Scientist: How does a small protein grip a site that mixes greasy side chains, charged groups and strand backbone, without burying a polar group that has no partner? The target is YjaB, a putative N-acetyltransferase from Limimaricola.

Target sequence: MTGPLKVETIPEAAIIPLASLWHDGWHEAHDHLVPSYDAATRSRGRFADRLRREHPSGRMVRLEDRPVGLCLTSGAEISQLFVDVTARRLGVGRVLLADVERHIALSGHDEASLTVVQGNDQARGFYERHGWRRDGLTTIEIKHGSRSAVLYLWRFAKTVMC

Starting 64-residue minibinder: SDDEEEVLRMLEEFNRYVKKRYPGLQVVFLDENGKANGYLSMTAEEFKEFIQEVLDKIDEVAAQ

Folding the sequences together gives this model.
């Protein structure tokens, strides 16, 4: 399939079809790995709720008229980059990443960042092939009452220019 | 207790998932004193919520 790729800010009208696409892709990739109680909480509604909150700062890719990927950002950080499995090898990830890098630069940032969990070699390779560098370790703390959980992750960064 | 046994079972399942999905990722549960005992003395219901919050956060920050 070789039709044109179109990138746009996620419109409200795309929330439901994107949520379904993301939901289906998440379960295909993770259902065999996650605890059943975690998988059961990841409904289409949950994905839609996140998109309702974040779509104005998110980008999506259409292949002709079909949604095939999305990217969510917070400031200069990429928080999600999802590409539909049926659109892999079509350059969707590359096009979306380049678009988001430009968008971050136009928003006035000199550097874009993201985190990759250690051990996610496919994502690491993808970002490194596209000029992202490992820029150290970072931690994320999840508090629950007086308790906390700490995650150790690789930080990736790239200099972005308008 | 029944809660303690269930919490340990849930922790074991979580650790297997993390090791399989993200072999290099470390997750450390800390108590109020910063000791790696953050799952001790929790009810099963509390720990399930905590584990879910951690899994949610991993998913939110992981770029695909």
């Amino acid at each position: 399939m070789t039709g044109p790729l179109k990138v746009e800010t996620i419109p409200e009208a795309a929330i439901i079809p994107l949520a379904s696409l993301w939901h289906d892709g998440w379960h295909e990739a993770h259902d065999h790995l996650v605890p059943s109680y975690d998988a059961a909480t990841r409904s289409r509604g949950r994905f839609a709720d996140r998109l309702r909150r974040e779509h104005p700062s998110g980008r999506m890719v259409r292949l002709e008229d079909r949604p095939v990927g999305l990217c969510l950002t917070s400031g200069a950080e990429i928080s999600q980059l999802f590409v539909d499995v049926t659109a892999r090898r079509l350059g969707v990830g590359r096009v979306l990443l380049a678009d988001v890098e430009r968008h971050i630069a136009l928003s006035g940032h000199d550097e874009a960042s993201l985190t990759v969990v250690q051990g996610n070699d496919q994502a690491r390779g993808f970002y490194e092939r596209h000029g992202w560098r490992r820029d150290g370790l970072t931690t994320i703390e999840i508090k629950h009452g007086s308790r906390s959980a700490v995650l150790y992750l690789w930080r990736f960064a790239k200099t972005v220019m308008c | 207790s029944d809660d303690e046994e269930e919490v340990l079972r849930m922790l074991e399942e979580f650790n297997r998932y993390v090791k399989k999905r993200y072999p290099g990722l470390q997750v450390v549960f800390l108590d109020e004193n910063g000791k790696a005992n953050g799952y001790l003395s929790m009810t099963a219901e509390e720990f399930k919520e905590f584990i879910q919050e951690v899994l949610d956060k991993i998913d939110e920050v992981a770029a695909q």

Colleague: Every structure and outcome here is computed, and none is measured. The binder's first helix lies against target Leu33 to Pro35, and its short strand pairs with target Ser148 and Val150. Its second helix meets target Tyr37, Arg42, Arg46 and His144.

Scientist: The first variant has N37I in a loop and E60K in the second helix. What happens?

Colleague: Predicted binding is much weaker, with no reliable bound structure. Binder Glu60 sits near target Arg50, so a lysine might be repelled, but its contact is marginal, as is that of binder Asn37. The starting design stays.

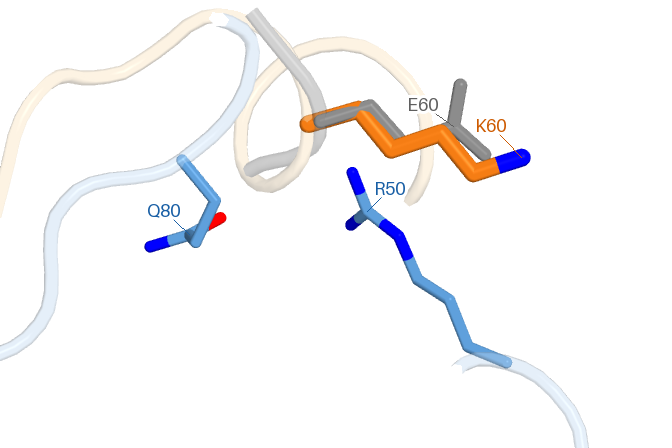
E60K near target Arg50 and Gln80, with the old side chain gray, the new one orange and target residues blue. Here and below, any dashes link polar atoms that lie close in one sampled model; the text counts only contacts that most of the models share.

Scientist: What about M10L in the first helix, with loop edits L25H and Q26V?

Colleague: Computed binding drops sharply, and the binder's placement becomes uncertain. Binder Met10 only grazes target Tyr37, while binder Leu25 and Gln26 skim target Leu151 and Tyr152. Such light contacts don't explain the loss.

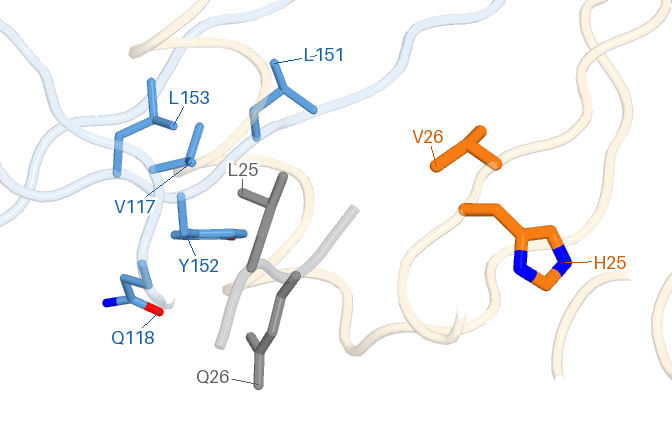
L25H and Q26V, overlaid on the earlier pose, near target Val117, Leu151 and Tyr152.

Scientist: And P23W and G24D in that loop, plus F50M in the second helix?

Colleague: Predicted affinity is far lower, without a dependable pose. Binder Phe50 lies against target His144 and Arg147 to Ala149, where flexible methionine may replace a flat ring poorly. Removing binder Pro23, which touches target Gly119, and its neighboring glycine could also reshape the loop.

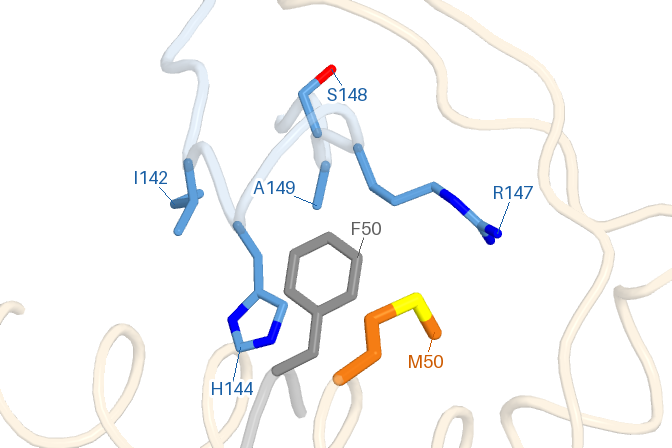
F50M, overlaid on the earlier pose, near target His144, Arg147 and Ala149.

Scientist: Suppose the edits are F50Y, I58W and, in the tail, A62I?

Colleague: That is computed to be strongly unfavorable, and no clear complex emerges. All three side chains grow, so crowding is plausible, perhaps where binder Ile58 meets target Leu151. The individual effects can't be separated.

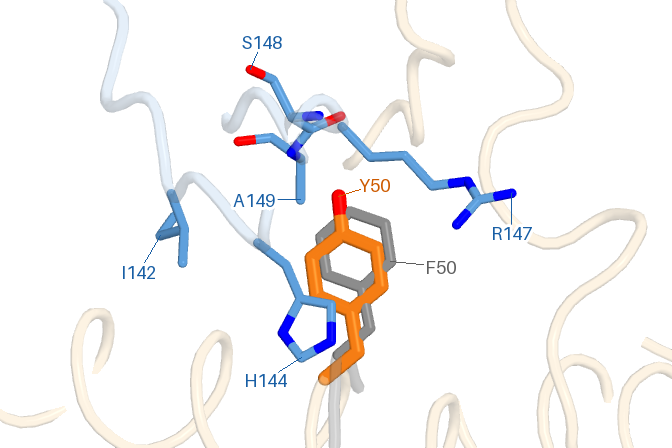
F50Y beside target Ile142, His144 and Arg147.

Scientist: How does F29S in the strand fare with K57P in the second helix?

Colleague: Predicted binding is far weaker, and the pose is unresolved. Binder Phe29 covers target Ala149, and binder Lys57 rests against target Ile140 and Ile142. Serine offers little nonpolar surface, while proline lacks the backbone NH that a helix uses.

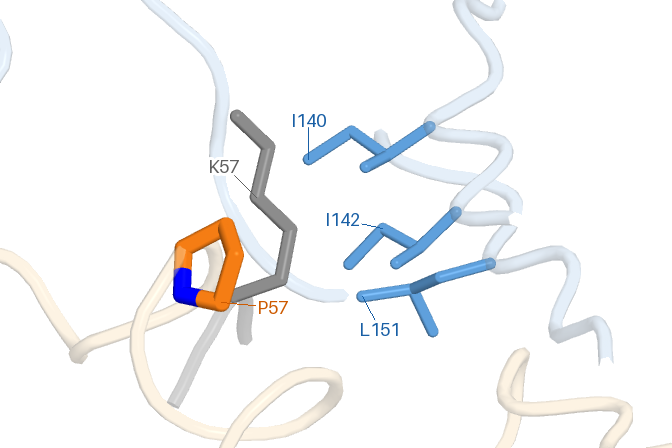
K57P near target Ile140, Ile142 and Leu151.

Scientist: What of the helix edits Y17R, E46Q and V54E?

Colleague: Computed binding goes down steeply, leaving no trustworthy arrangement. Binder Tyr17 spans target Leu33, Val34 and Pro35, and binder Val54 is near target Ala149 and Leu151. Putting charges beside these nonpolar patches may be costly, since it strips them of water.

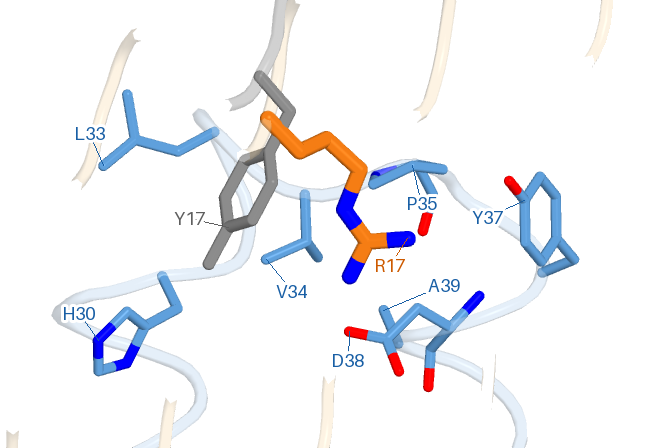
Y17R, overlaid on the earlier pose, near target Leu33, Val34 and Pro35.

Scientist: And F29N, with E49L and Q52E in the second helix?

Colleague: Again predicted affinity is much lower, with the binding mode undetermined. A polar residue once more replaces the binder's ring over target Ala149. Binder Glu52 might also repel nearby target Asp38, while binder Glu49 has little contact to lose.

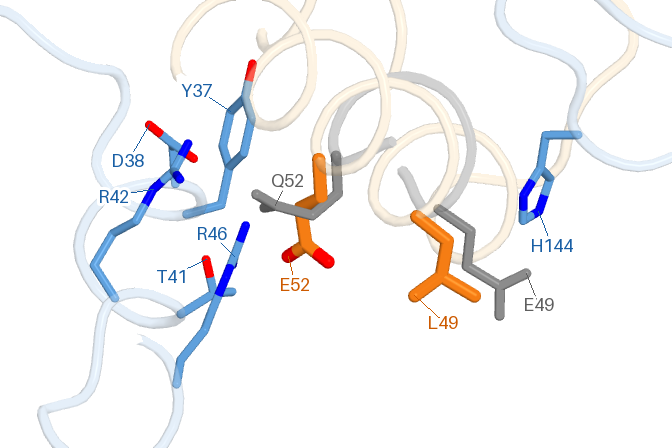
Q52E and E49L near target Asp38, Thr41 and His144.

Scientist: What do G24H and E53L do?

Colleague: Predicted binding is weaker. Binder Leu53 still touches target His144 but cannot make glutamate's hydrogen bond. That loss may outweigh new contacts from binder His24 to target Gln118 and Gly119, though replacing a loop glycine could carry its own cost.

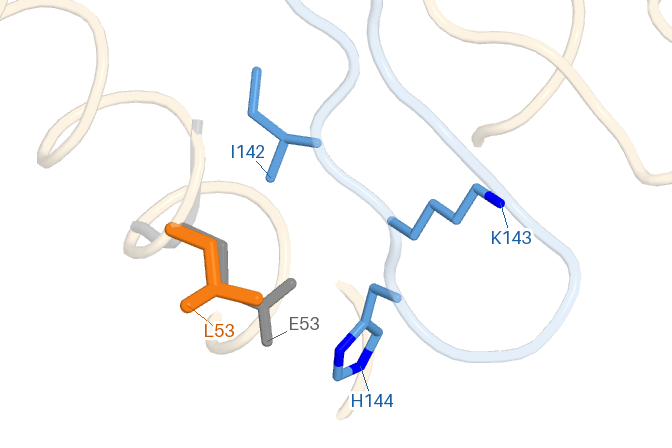
E53L beside target Ile142, Lys143 and His144.

Scientist: How about G24N, the strand edit L30S, and Q64Y at the tail's tip?

Colleague: Predicted affinity is about the same. Binder Tyr64 reaches target Val83, Ala123 and Phe126 and makes a backbone hydrogen bond with target Leu81. Binder Ser30 keeps the strand pairing but loses contact with target Val150, so gains and losses may cancel. The starting design remains the best design so far.

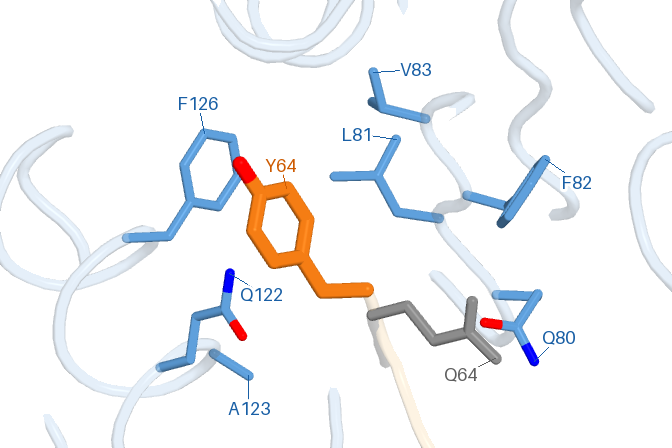
Q64Y among target Leu81, Val83, Ala123 and Phe126.

Scientist: What if E46V, E53L and E60K come together?

Colleague: They are computed to be very unfavorable, with no credible pose. Three acids leave the binder's second helix, including the hydrogen-bond partner of target His144. A more positive helix may suit this arginine-bearing site poorly.

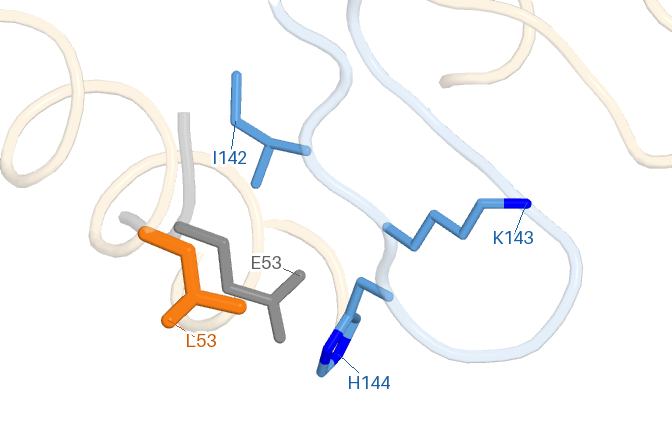
E53L near target Ile142, Lys143 and His144.

Scientist: And E49S with I58L, in that same helix?

Colleague: Predicted binding is stronger. Binder Leu58 keeps the contact with target Leu151, Ser49 stays peripheral, and binder Asp59 settles against target Trp26. Leucine favors helices more than isoleucine does, which may help, but neither edit is isolated. Both are carried into the best design so far.

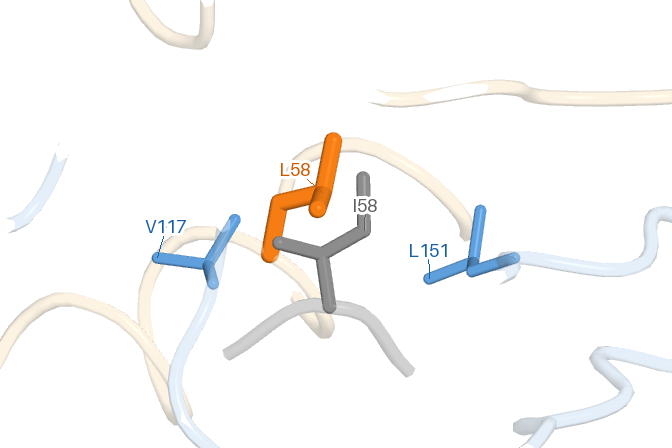
I58L beside target Val117 and Leu151.

Scientist: From there, what do L30I, E32S and I51V do?

Colleague: Computed binding goes down, so they are dropped. Binder Ile30 keeps the backbone bond to target Ser148 but loses contact with target Val150. Binder Val51 still meets target Tyr37, though with one carbon fewer. Thinner packing is a possible cause.

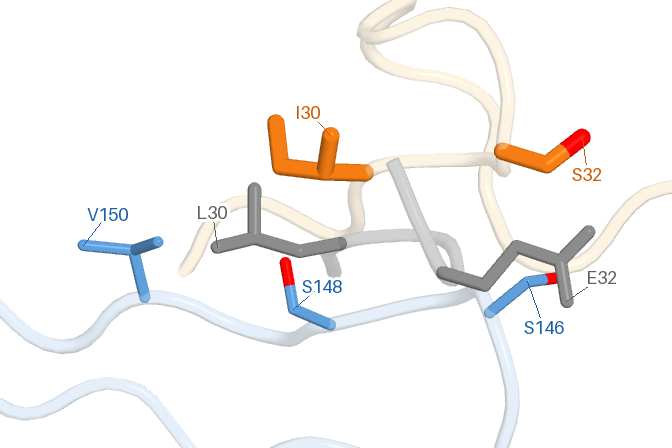
L30I and E32S near target Ser146, Ser148 and Val150.

Scientist: What about L25H, L30K and the tail edit A63Y?

Colleague: Predicted affinity is higher, and this becomes the best design so far. Binder Leu25 offers only nonpolar contact, whereas His25 hydrogen-bonds to the backbone of target Gln118 and Tyr152. Binder Tyr63 reaches target Leu81, Phe126 and Tyr127, which alanine hardly can, and Lys30 preserves the strand pairing. L25H also occurs in an earlier variant with far weaker predicted binding, so context seems to matter.

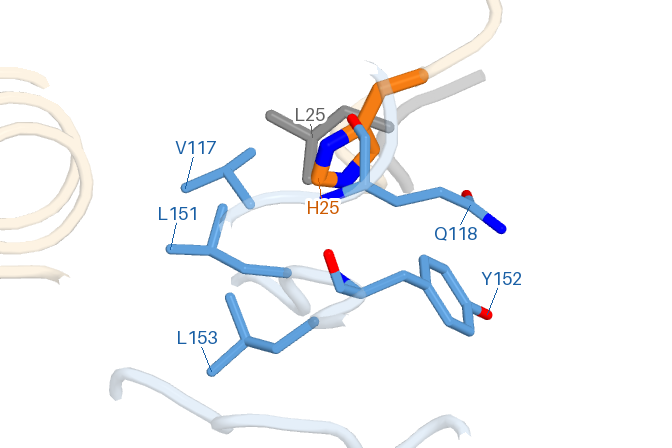
L25H among target Val117, Gln118, Leu151 and Tyr152.

Scientist: And Y39L in a loop, with K48R and S49E, which restores the original glutamate?

Colleague: The set is computed to be favorable, and all three enter the best design so far. Their own contacts are faint or absent and don't explain it. Elsewhere, binder Glu32 gains a backbone bond to target Ser146 and binder Ser41 bonds to target Arg147, though other hydrogen bonds disappear. The effect may be indirect.

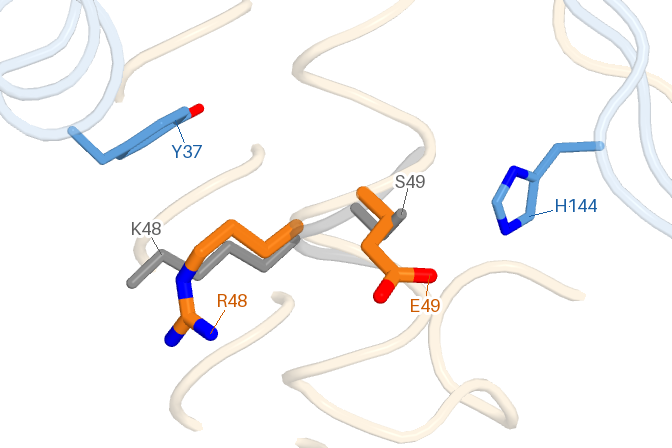
K48R and S49E with target Tyr37 and His144.

Scientist: How do F29I, K30L and D56E compare with that?

Colleague: Predicted binding is much weaker. Binder Ile29 loses the ring's contact with target Ala149. Binder Asp56 forms salt bridges with target Arg42 and Arg46, but the longer glutamate keeps only Arg46. Either loss could matter, even with binder Leu30 maintaining the strand pairing.

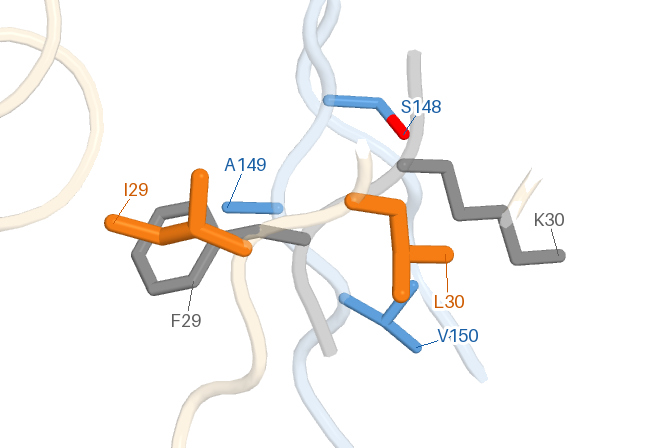
K30L and F29I beside target Ser148, Ala149 and Val150.

Scientist: What about R21L in the first helix, with K30E and E49Q?

Colleague: Predicted affinity is lower. Binder Arg21 hydrogen-bonds to target Asn120, while leucine merely touches target Leu33. Binder Glu30 retains the strand pairing, but His25 loses its bond to target Gln118. The lost polar contacts may be responsible.

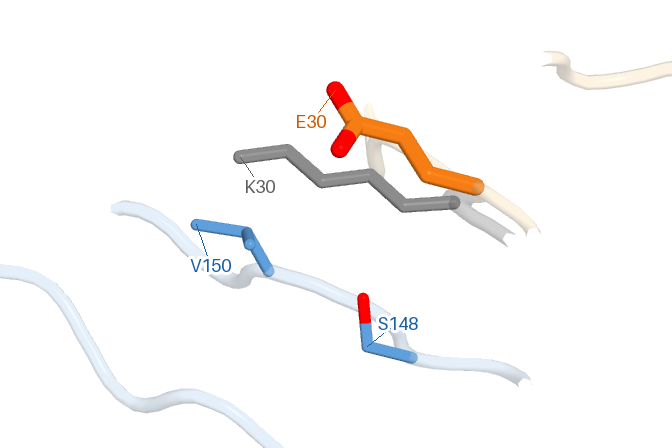
K30E beside target Ser148 and Val150.

Scientist: And D31Q, M42H and A62K, all outside the helices and strand?

Colleague: Computed binding falls a long way. Binder Ala62 nestles against target Ile78, Ser79 and Leu114, with a backbone bond to Thr115. Lysine loses all this and meets target His30 instead, which suggests it is too large for the space. Binder His42 gains a hydrogen bond to target Arg147, apparently without compensating.

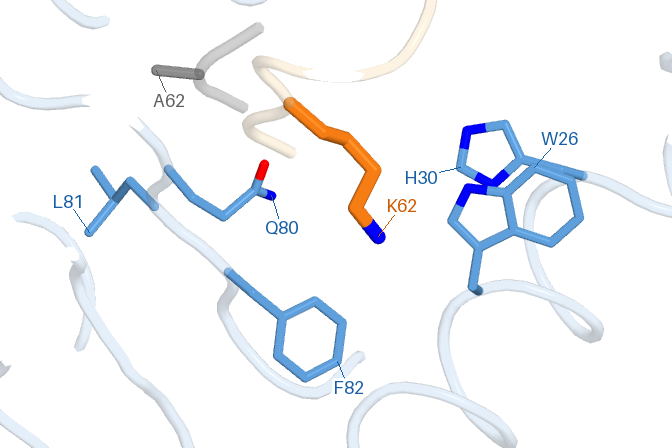
A62K, with the old binder overlaid on the new pose, near target Trp26, His30 and Gln80.

Scientist: What comes of Y17F, H25L and V61M?

Colleague: They are computed to be unfavorable. Binder Phe17 keeps tyrosine's contacts, but Leu25 gives up histidine's hydrogen bonds and retains only target Val117. Binder Met61 trades target Val116 for Thr115 and Leu153. This fits a useful role for the histidine without proving it.

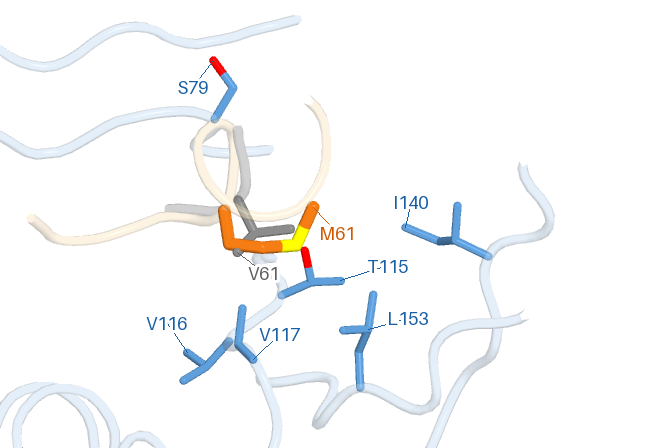
V61M among target Thr115, Val116, Val117 and Leu153.

Scientist: And D31E, E32K and Y63L?

Colleague: Predicted binding is essentially unchanged, so these aren't adopted. Binder Leu63 leaves tyrosine's patch around target Phe126 and touches target Gln80. Meanwhile, binder Glu31 and Lys32 add contact with target Arg147 and Ser146. Either those compensate, or the tyrosine contributes less than its contacts suggest.

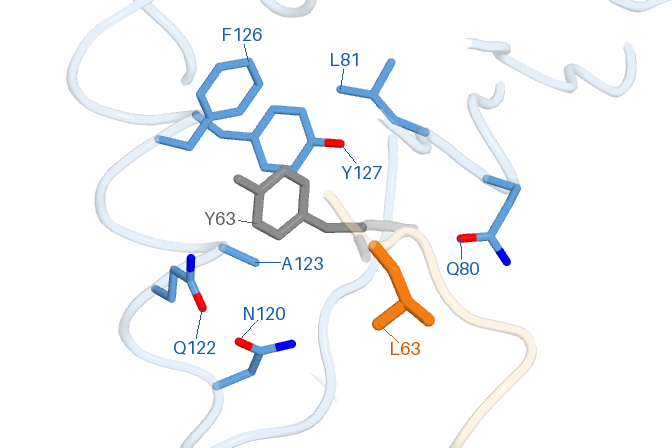
Y63L near target Gln80, Leu81, Phe126 and Tyr127.

Scientist: Which design comes out best overall?

Colleague: The one carrying L25H, L30K, Y39L, K48R, I58L and A63Y. Its predicted binding is far stronger than the starting design's, and its interface is modelled with confidence.

Final sequence: SDDEEEVLRMLEEFNRYVKKRYPGHQVVFKDENGKANGLLSMTAEEFREFIQEVLDKLDEVAYQ

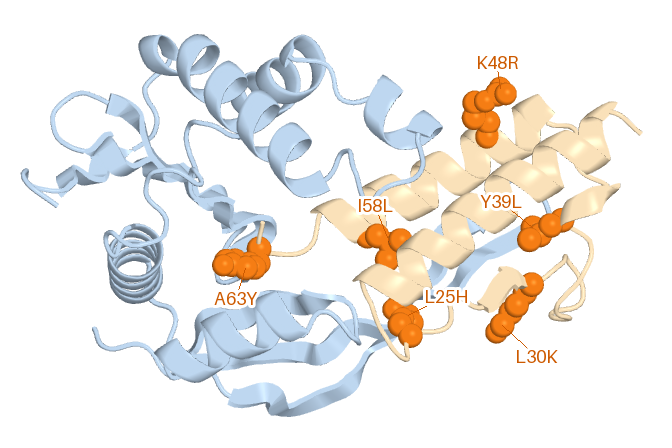
The final complex, with the target pale blue, the binder pale orange and side chains that differ from the start as orange spheres.

Scientist: So what does this target want from a binder?

Colleague: Because the edits come in groups, each preference is an inference. The predictions favor aromatic rings at binder positions 17, 29 and 50, over target Leu33 to Pro35, Ala149 and His144 respectively, and leucine at 58 against target Val117 and Leu151. Binder positions 28, 30 and 32 pair with the target through their backbone, and at 30 that bond survives varied side chains.

On the polar side, they favor binder His25 against the target backbone, Arg21 toward target Asn120 and Glu53 toward target His144. Binder Asp56 and Asp59 supply acids for target Arg42 and Arg46. The tail suits a small residue at 62, with room for a larger one at 63.

They argue against a long charged side chain at binder position 62, proline in the second helix, charges against the nonpolar patches, and trading that helix's target-facing acids for greasy or positive residues.